Q: What chemical problem does this site on a bacterial O-methyltransferase pose?

A: Strands, loops and helices present a mixed surface, with small nonpolar patches among histidines, threonines and charged side chains. A binder must cover the patches while giving partners to the polar groups it buries. All structures and outcomes here come from a predictive model, and real binding may differ.

Q: The target sequence is: MELEQLKRQLEQLGERNDSMQQARHRKLFNITRDTGELLSVLVQTRGAQAVLEIGTSNGYSTLWLAEAVRRLEGHVTTIELDEDKRVQAHDNFQRAGLAPWVTLLAGDASELLPTLPQAGYQLIFLDSDRQHYRAWWPQIRRLLAPRGLLVVDNAISHRSEMVEWMNEVGQDPAFATSLVPVDKGEWLVVRL

The starting design, an 84-residue minibinder, is: DDDDEAEALERQLEGYFELFDRDGELSPAAFRELHHLFLALMQRAARSGDEARRERLRRFRARYSRVSQLQSERELERARRRRR

The two are predicted to dock like this:
Amino acid sequence: MELEQLKRQLEQLGERNDSMQQARHRKLFNITRDTGELLSVLVQTRGAQAVLEIGTSNGYSTLWLAEAVRRLEGHVTTIELDEDKRVQAHDNFQRAGLAPWVTLLAGDASELLPTLPQAGYQLIFLDSDRQHYRAWWPQIRRLLAPRGLLVVDNAISHRSEMVEWMNEVGQDPAFATSLVPVDKGEWLVVRL
Amino acid sequence: DDDDEAEALERQLEGYFELFDRDGELSPAAFRELHHLFLALMQRAARSGDEARRERLRRFRARYSRVSQLQSERELERARRRRR
Repeated sequence: MELEQLKRQLEQLGERNDSMQQARHRKLFNITRDTGELLSVLVQTRGAQAVLEIGTSNGYSTLWLAEAVRRLEGHVTTIELDEDKRVQAHDNFQRAGLAPWVTLLAGDASELLPTLPQAGYQLIFLDSDRQHYRAWWPQIRRLLAPRGLLVVDNAISHRSEMVEWMNEVGQDPAFATSLVPVDKGEWLVVRL
Repeated sequence: DDDDEAEALERQLEGYFELFDRDGELSPAAFRELHHLFLALMQRAARSGDEARRERLRRFRARYSRVSQLQSERELERARRRRR
């Protein structure tokens, strides 16, 4: 299937699914196309060979990241806890022809992040359960390469869930930050 | 030097590919090691600018991708059986 056609199908599926579901755990919470395009530009501009995504869902954002790293002969590692979402993501990576550029790790990010390599990623996309981000931060900062870029989704729409952590990072001279008002808000953090 | 380190990574990758060929699967810990070795080789190939190293990376990627896909399919198959 053509990648653009699949992206459009997943966008429509996500909108229909989330408009019909009342239970939060059943929602896909896909990023918008604008955020996908931003991620692609950031991967290319940074030259991000190794990308880590925390929160795969059905793989829509992963397709944007994988397409971008393919141009760099790079790779995306993505983490997803939910089995049903992993089934969907796996199928979508195959249908897009992007599976060679993606490793999908099954499990809890709290257990998986400590196993990943020191300073191993030029870009980390954080799009998961926001209540865990502050606790994950020591590992996330360890995993960022020098001048590595962290991108945090929903940083405007769900700011109240993250504001204390965001302030702590923003006051730390080891990092530079910017809150970008694309759609639901993308918080950018660069390790200096 | 960079050639020696890349060759060491390639030898380690070959070891895990041989283990997979023998056993038909890797443990989760062994697969994570294979994954980390592949990422390290990838990043060294990117820095080198050497087309021969990039060509070797593409061959390693093909082998790695096959193992990764089979490991994922096996994990998903176990999940389906648990749900029945």

How do they meet?

A: The binder's second helix lies across the target's strands, around H75, T77 and T103. Its third helix runs from the target's E73 and P100 loops to the helix bearing E83, R86 and H90. Each mutant is built on the best design so far and compared with it, and substitutions always refer to the binder.

Q: What is the expected outcome of M42→L/L57→Y?

A: Likely comparable, so the starting design stays. In the second helix, M42 touches target Q49, A50, G74 and H75, while leucine keeps only Q49 and G74. In the third, Y57 adds a hydrogen bond to the backbone of target E73, though binder R61 loses its own. Gains and losses may cancel.

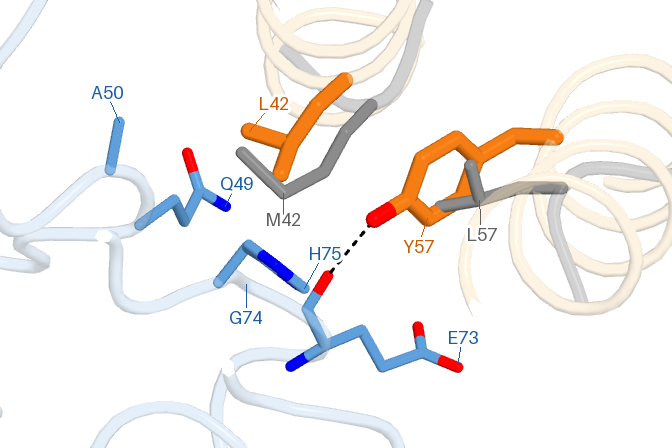
M42→L/L57→Y near target Q49, A50 and E73 to H75, with old side chains gray, new ones orange and target residues blue. In every panel, a dashed line is a polar contact in that particular model; some don't hold up in repeat predictions, and the text doesn't count them.

Q: Might Y64→K/S72→T be expected to bind more poorly?

A: No, it should bind better, and it becomes the best design so far. Both sit in the third helix. Lysine keeps the tyrosine's hydrogen bond to target T103, while threonine packs against target H90 where serine hydrogen-bonded. Binder E73 now bonds to H90 instead. Neither substitution can be credited alone.

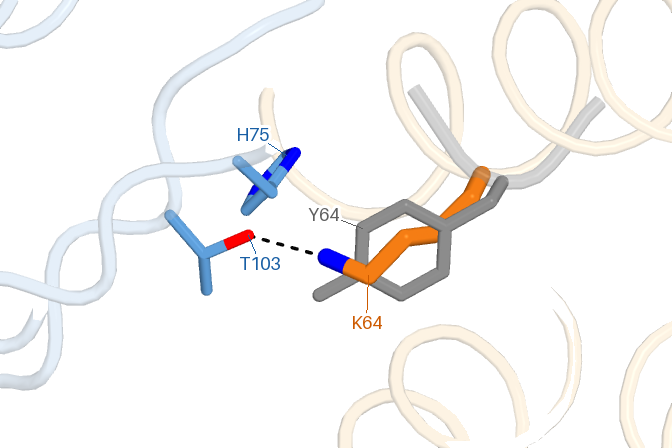
Y64→K beside target H75 and T103.

Q: Is F60→Y/R66→E predicted to be better, worse or a tie?

A: A tie, and it is not kept. Neither third-helix position holds a steady target contact before or after, which probably explains why an added hydroxyl and a reversed charge go unnoticed.

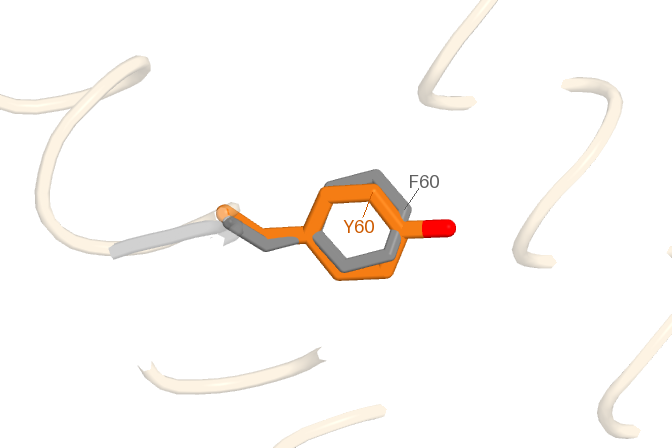
F60→Y, with no target residue close enough to draw.

Q: What is the forecast for R32→Y/F38→M/K64→S/A79→R?

A: Likely much impaired. Y32 adds packing on target L105, and R79 pairs with target E83 while also approaching the like-charged R86. However, M38 gives up the phenylalanine's contact with target H75, and serine loses the lysine's bond to target T103. Those losses on the strands plausibly outweigh the gains.

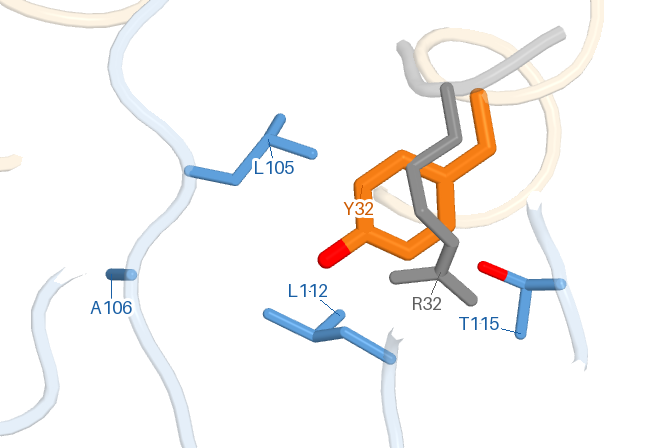
R32→Y near target L105, A106, L112 and T115.

Q: Could L76→F/R82→E weaken predicted binding?

A: No, it should be similar, and neither is kept. Near the end of the third helix, the ring extends leucine's packing on target R86 and V87 to E83 and H90. Binder E73 loses its hold on H90, perhaps offsetting that. Position 82 has no steady contact either way.

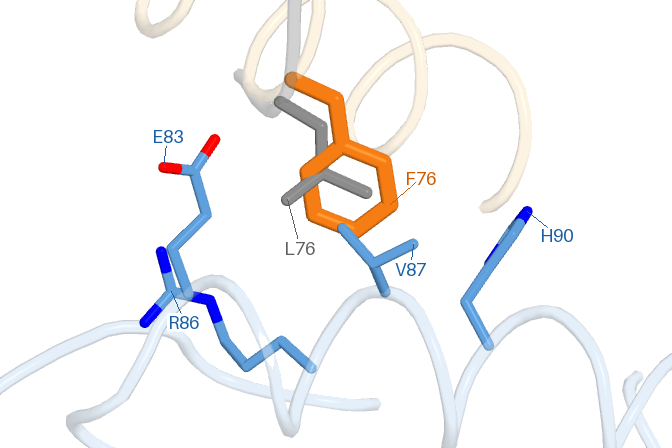
L76→F against target E83, R86, V87 and H90.

Q: Better, worse or tie in the model for R32→V/H36→N/L57→I/L76→F?

A: Better, and these substitutions are carried forward. In the second helix, N36 replaces packing on target P117 with a hydrogen bond to the backbone of target T115. V32 gives up target L112 and only grazes the surface, I57 makes no steady contact, and F76 adds target H90 to its packing. Since F76 also appeared in a tie, its companions probably contribute.

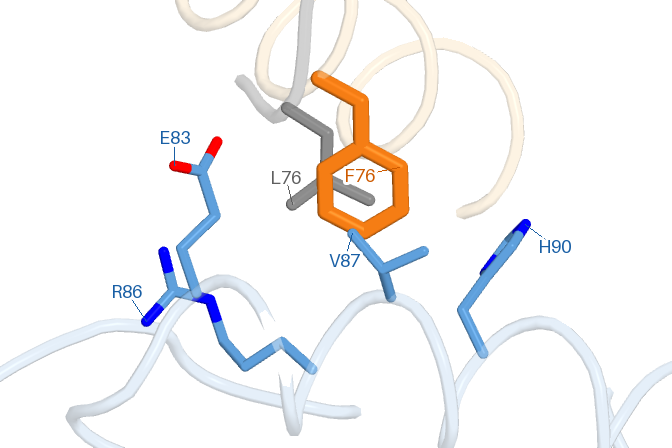
L76→F with target E83, R86, V87 and H90.

Q: How is L39→Y/A46→L/R61→Y/S65→M expected to compare?

A: Likely far worse. The model cannot place this mutant reliably, so its contacts are unknown. Previously, L39 packed on target H75 and Y121, A46 on Q49 and S65 on P100, while R61 hydrogen-bonded to target H75 and the backbone of E73 and G74. Crowding and the loss of arginine's donors are both possible causes.

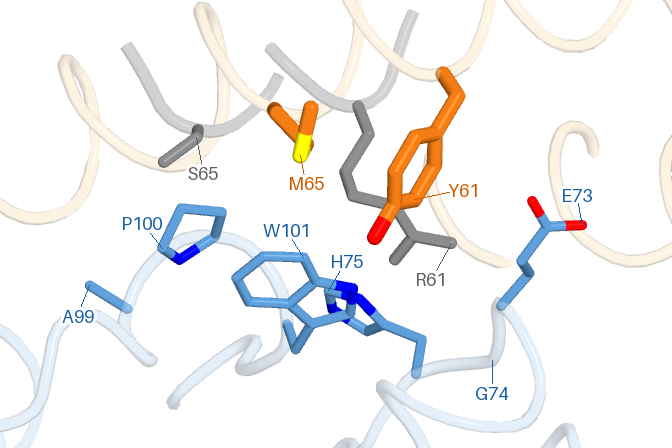
R61→Y/S65→M near target E73 to H75 and A99 to W101.

Q: Might V32→S/L39→Y/Q43→S/R83→A be expected to bind less well?

A: Yes, much poorer binding is expected. S32 hardly reaches the target, S43 loses the bond to the backbone of target G120, and A83, in the terminal loop, loses salt bridges to target E83 and D84. Y39 gains hydrogen bonds along the target strand from H75 to T77, yet both mutants containing it fare badly. Its bulk may be costly despite those bonds.

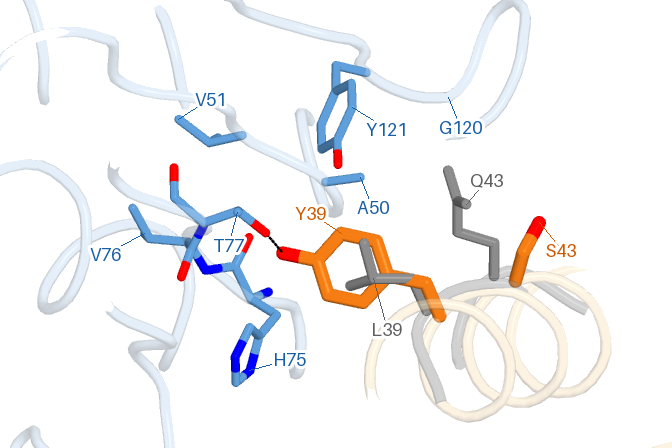
L39→Y/Q43→S near target A50, H75 to T77, G120 and Y121.

Q: Which prediction fits N36→H/K64→F: better, worse or tie?

A: Worse, by a wide margin. H36 keeps the bond to target T115 and adds packing on L116 and P117. F64 rests on target H75 but cannot hydrogen-bond to T103, and binder H35 loses its bond there too. Leaving that threonine without polar partners is the likelier cause, particularly as earlier designs tolerated H36.

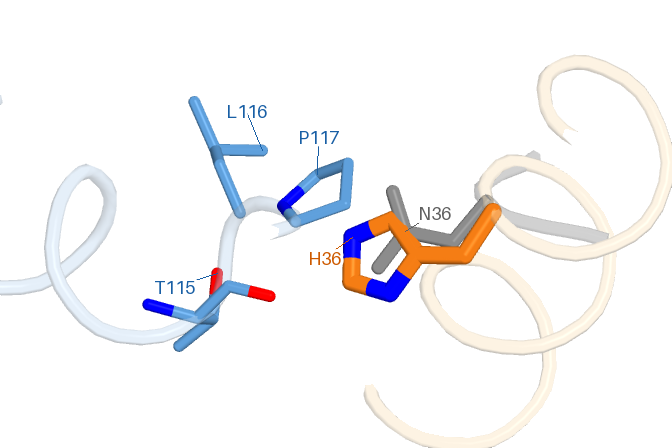
N36→H beside target T115, L116 and P117.

Q: What is the expected result of H35→N/R54→I/R61→S/E75→Y?

A: Likely severely impaired. N35 retains hydrogen bonds to target T77 and T103 but packs less. I54 loses a salt bridge to target E73, and Y75 swaps one with target R86 for a hydrogen bond to E83. S61 bonds only to the backbone of target P100, abandoning arginine's wider network, which may be the largest cost.

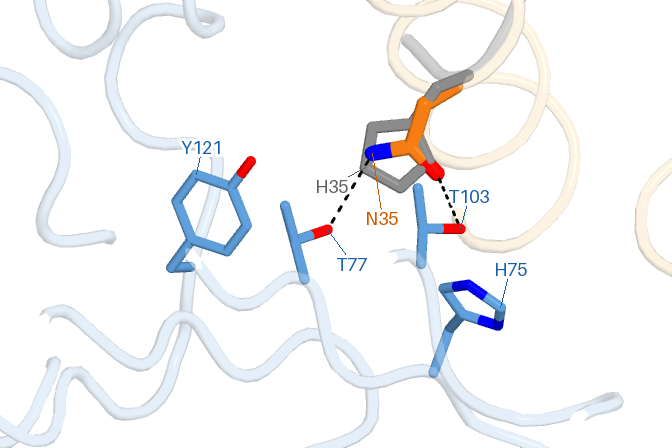
H35→N near target H75, T77, T103 and Y121.

Q: Would A46→P/R83→I be expected to bind more poorly?

A: Yes, poorer binding is predicted. P46 loses alanine's contact with target Q49, and isoleucine cannot form salt bridges with target E83 and D84. Proline also lacks a backbone hydrogen-bond donor and may distort the second helix.

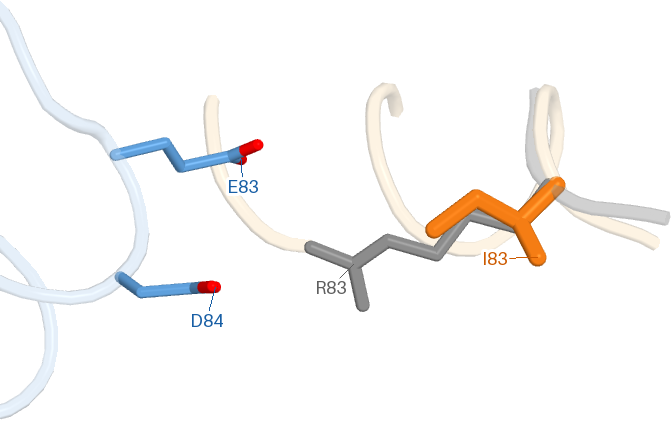
R83→I beside target E83 and D84.

Q: Does the model rate R58→Y/T72→A better, worse or a tie?

A: A tie, so the best design so far stands. Y58 gives up a salt bridge to target E73, while alanine still touches target H90. That bridge seems dispensable, perhaps because binder R54 also serves E73.

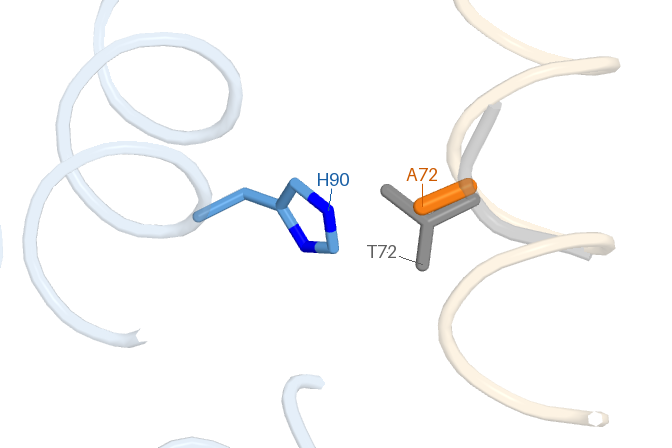
T72→A beside target H90.

Q: What is the outlook for F31→Y/M42→Q/E75→P/F76→L?

A: Likely impaired. Y31 preserves packing on target T103 and L105. Q42 hydrogen-bonds to target Q49 but leaves A50 and H75, L76 touches only target V87, and P75 loses the salt bridge to target R86. Thinner packing and a proline within the third helix could both contribute.

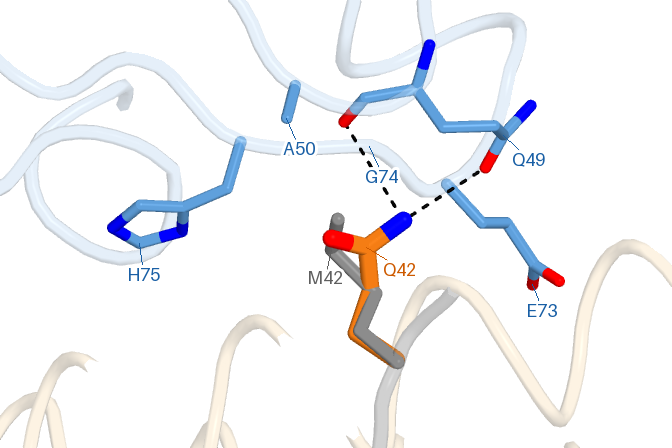
M42→Q near target Q49, A50 and E73 to H75.

Q: Might M42→F/Q43→D/R58→K/R61→Q lower predicted affinity?

A: Yes, considerably. F42 trades target A50 and H75 for E73, D43 loses the bond to target G120, and K58 only brushes target E73. Like serine, Q61 bonds only to the backbone of target P100. The preceding ties tolerated lost contacts at 42, 43 and 58, so suspicion falls mainly on 61.

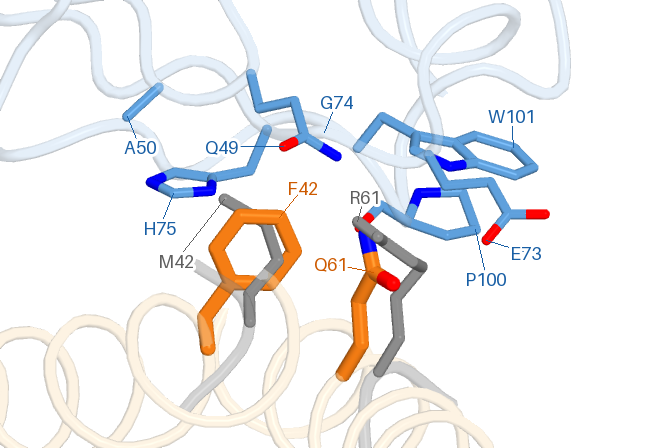
M42→F/R61→Q near target Q49, A50, E73 to H75, P100 and W101.

Q: Better, worse or tie for predicted binding with L39→V/R61→K?

A: Worse. Valine withdraws from target H75 and Y121 and just grazes A50. Lysine keeps the positive charge but makes none of arginine's hydrogen bonds, and scarcely meets target P100 and W101. This suggests that the flat guanidinium group, with donors pointing in several directions, matters beyond its charge, although the shorter V39 may share the blame.

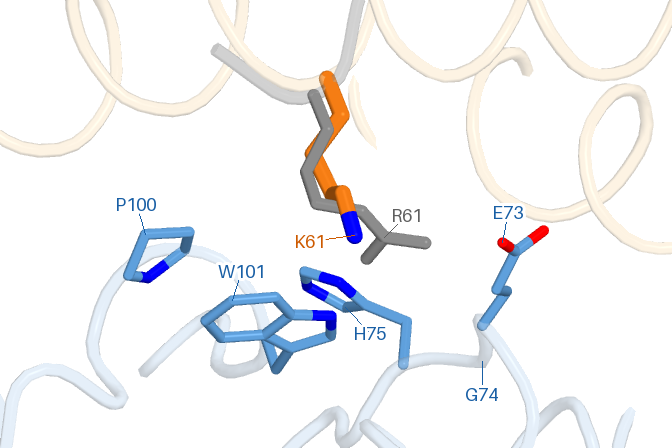
R61→K near target E73 to H75, P100 and W101.

Q: How should L39→M/R58→E fare?

A: Likely comparable, and it is not adopted. Flexible, nonpolar methionine keeps target H75 covered, exchanging Y121 for A50. E58 puts a negative charge near target E73 without evident net cost, again suggesting that this salt bridge contributes little.

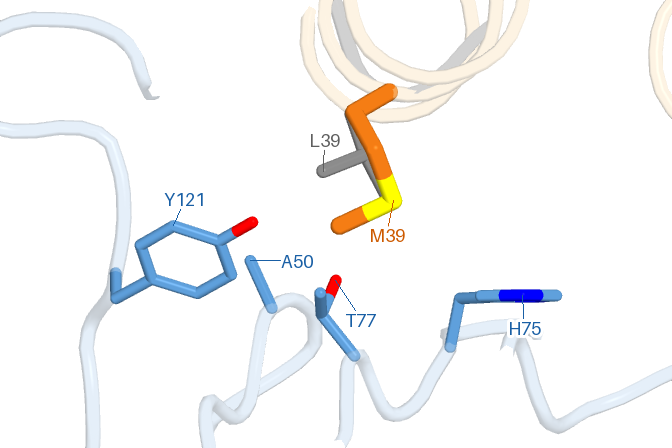
L39→M near target A50, H75, T77 and Y121.

Q: Is poorer binding expected from R61→I/T72→R/F76→Q/R83→G?

A: Yes, it should bind less well. I61 packs on target P100 but has no side-chain donors. Q76 retains only target V87, and G83 loses the salt bridges to target E83 and D84. R72 adds a hydrogen bond to target H90, apparently too little to compensate.

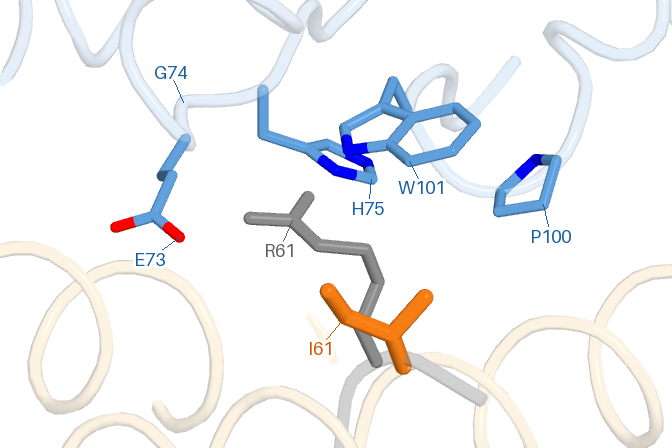
R61→I near target E73 to H75, P100 and W101.

Q: Is the prediction for E75→R/R83→A better, worse or a tie?

A: A tie, so neither is kept. R75 loses the salt bridge to target R86 but also removes a like-charge clash with target E83, while A83 gives up its bridges to target E83 and D84. These effects may balance, or these outlying charges may simply matter little.

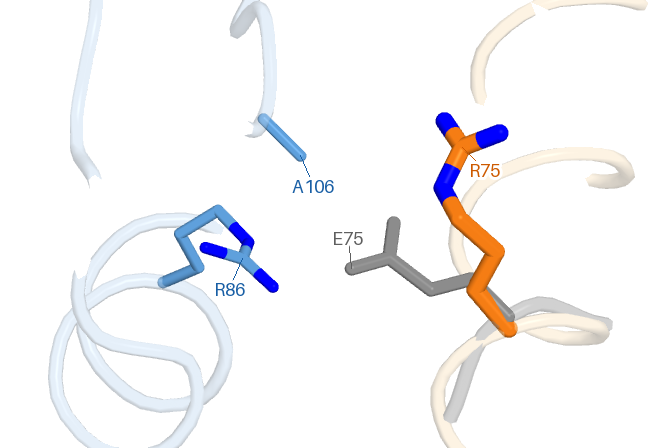
E75→R near target R86 and A106.

Q: Which design comes out best overall?

A: The one carrying R32→V/H36→N/L57→I/Y64→K/S72→T/L76→F. It is predicted to bind better than the start, with a confidently modelled interface.

Its sequence is: DDDDEAEALERQLEGYFELFDRDGELSPAAFVELHNLFLALMQRAARSGDEARRERIRRFRARKSRVSQLQTEREFERARRRRR

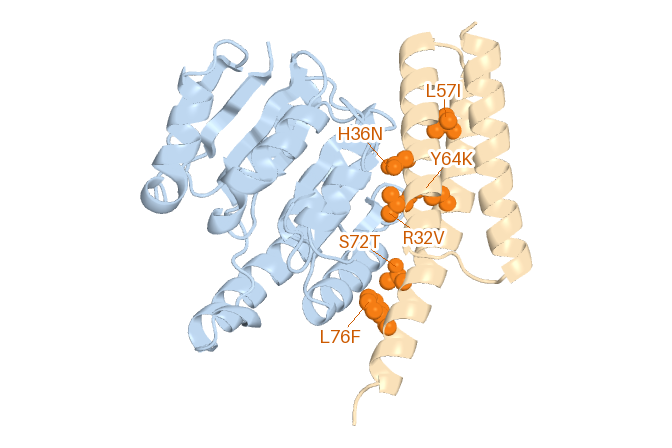
The final complex, with the target pale blue, the binder pale orange and side chains that differ from the start as orange spheres.

Q: What does this target want from a binder?

A: The predictions favor arginine at binder position 61, donating hydrogen bonds to the target's E73 to H75 stretch and packing on P100 and W101. Every mutant replacing it fares worse, though each has other substitutions too. They also favor a long hydrogen-bonding side chain at 64, such as lysine, sharing target T103 with binder H35.

Around target H75, the preferred cover is nonpolar: phenylalanine at 38, and leucine or methionine at 39 and 42. The best design also has N36 bonding to the backbone of target T115, and T72 and F76 packing on the target helix around H90, although their separate contributions are unresolved. Salt bridges from binder positions 58, 75 and 83 appear negotiable.

The predictions argue against tyrosine or valine at 39, serine or phenylalanine at 64, and prolines within the contacting helices. Added contacts elsewhere do not appear to make up for losing the central hydrogen bonds.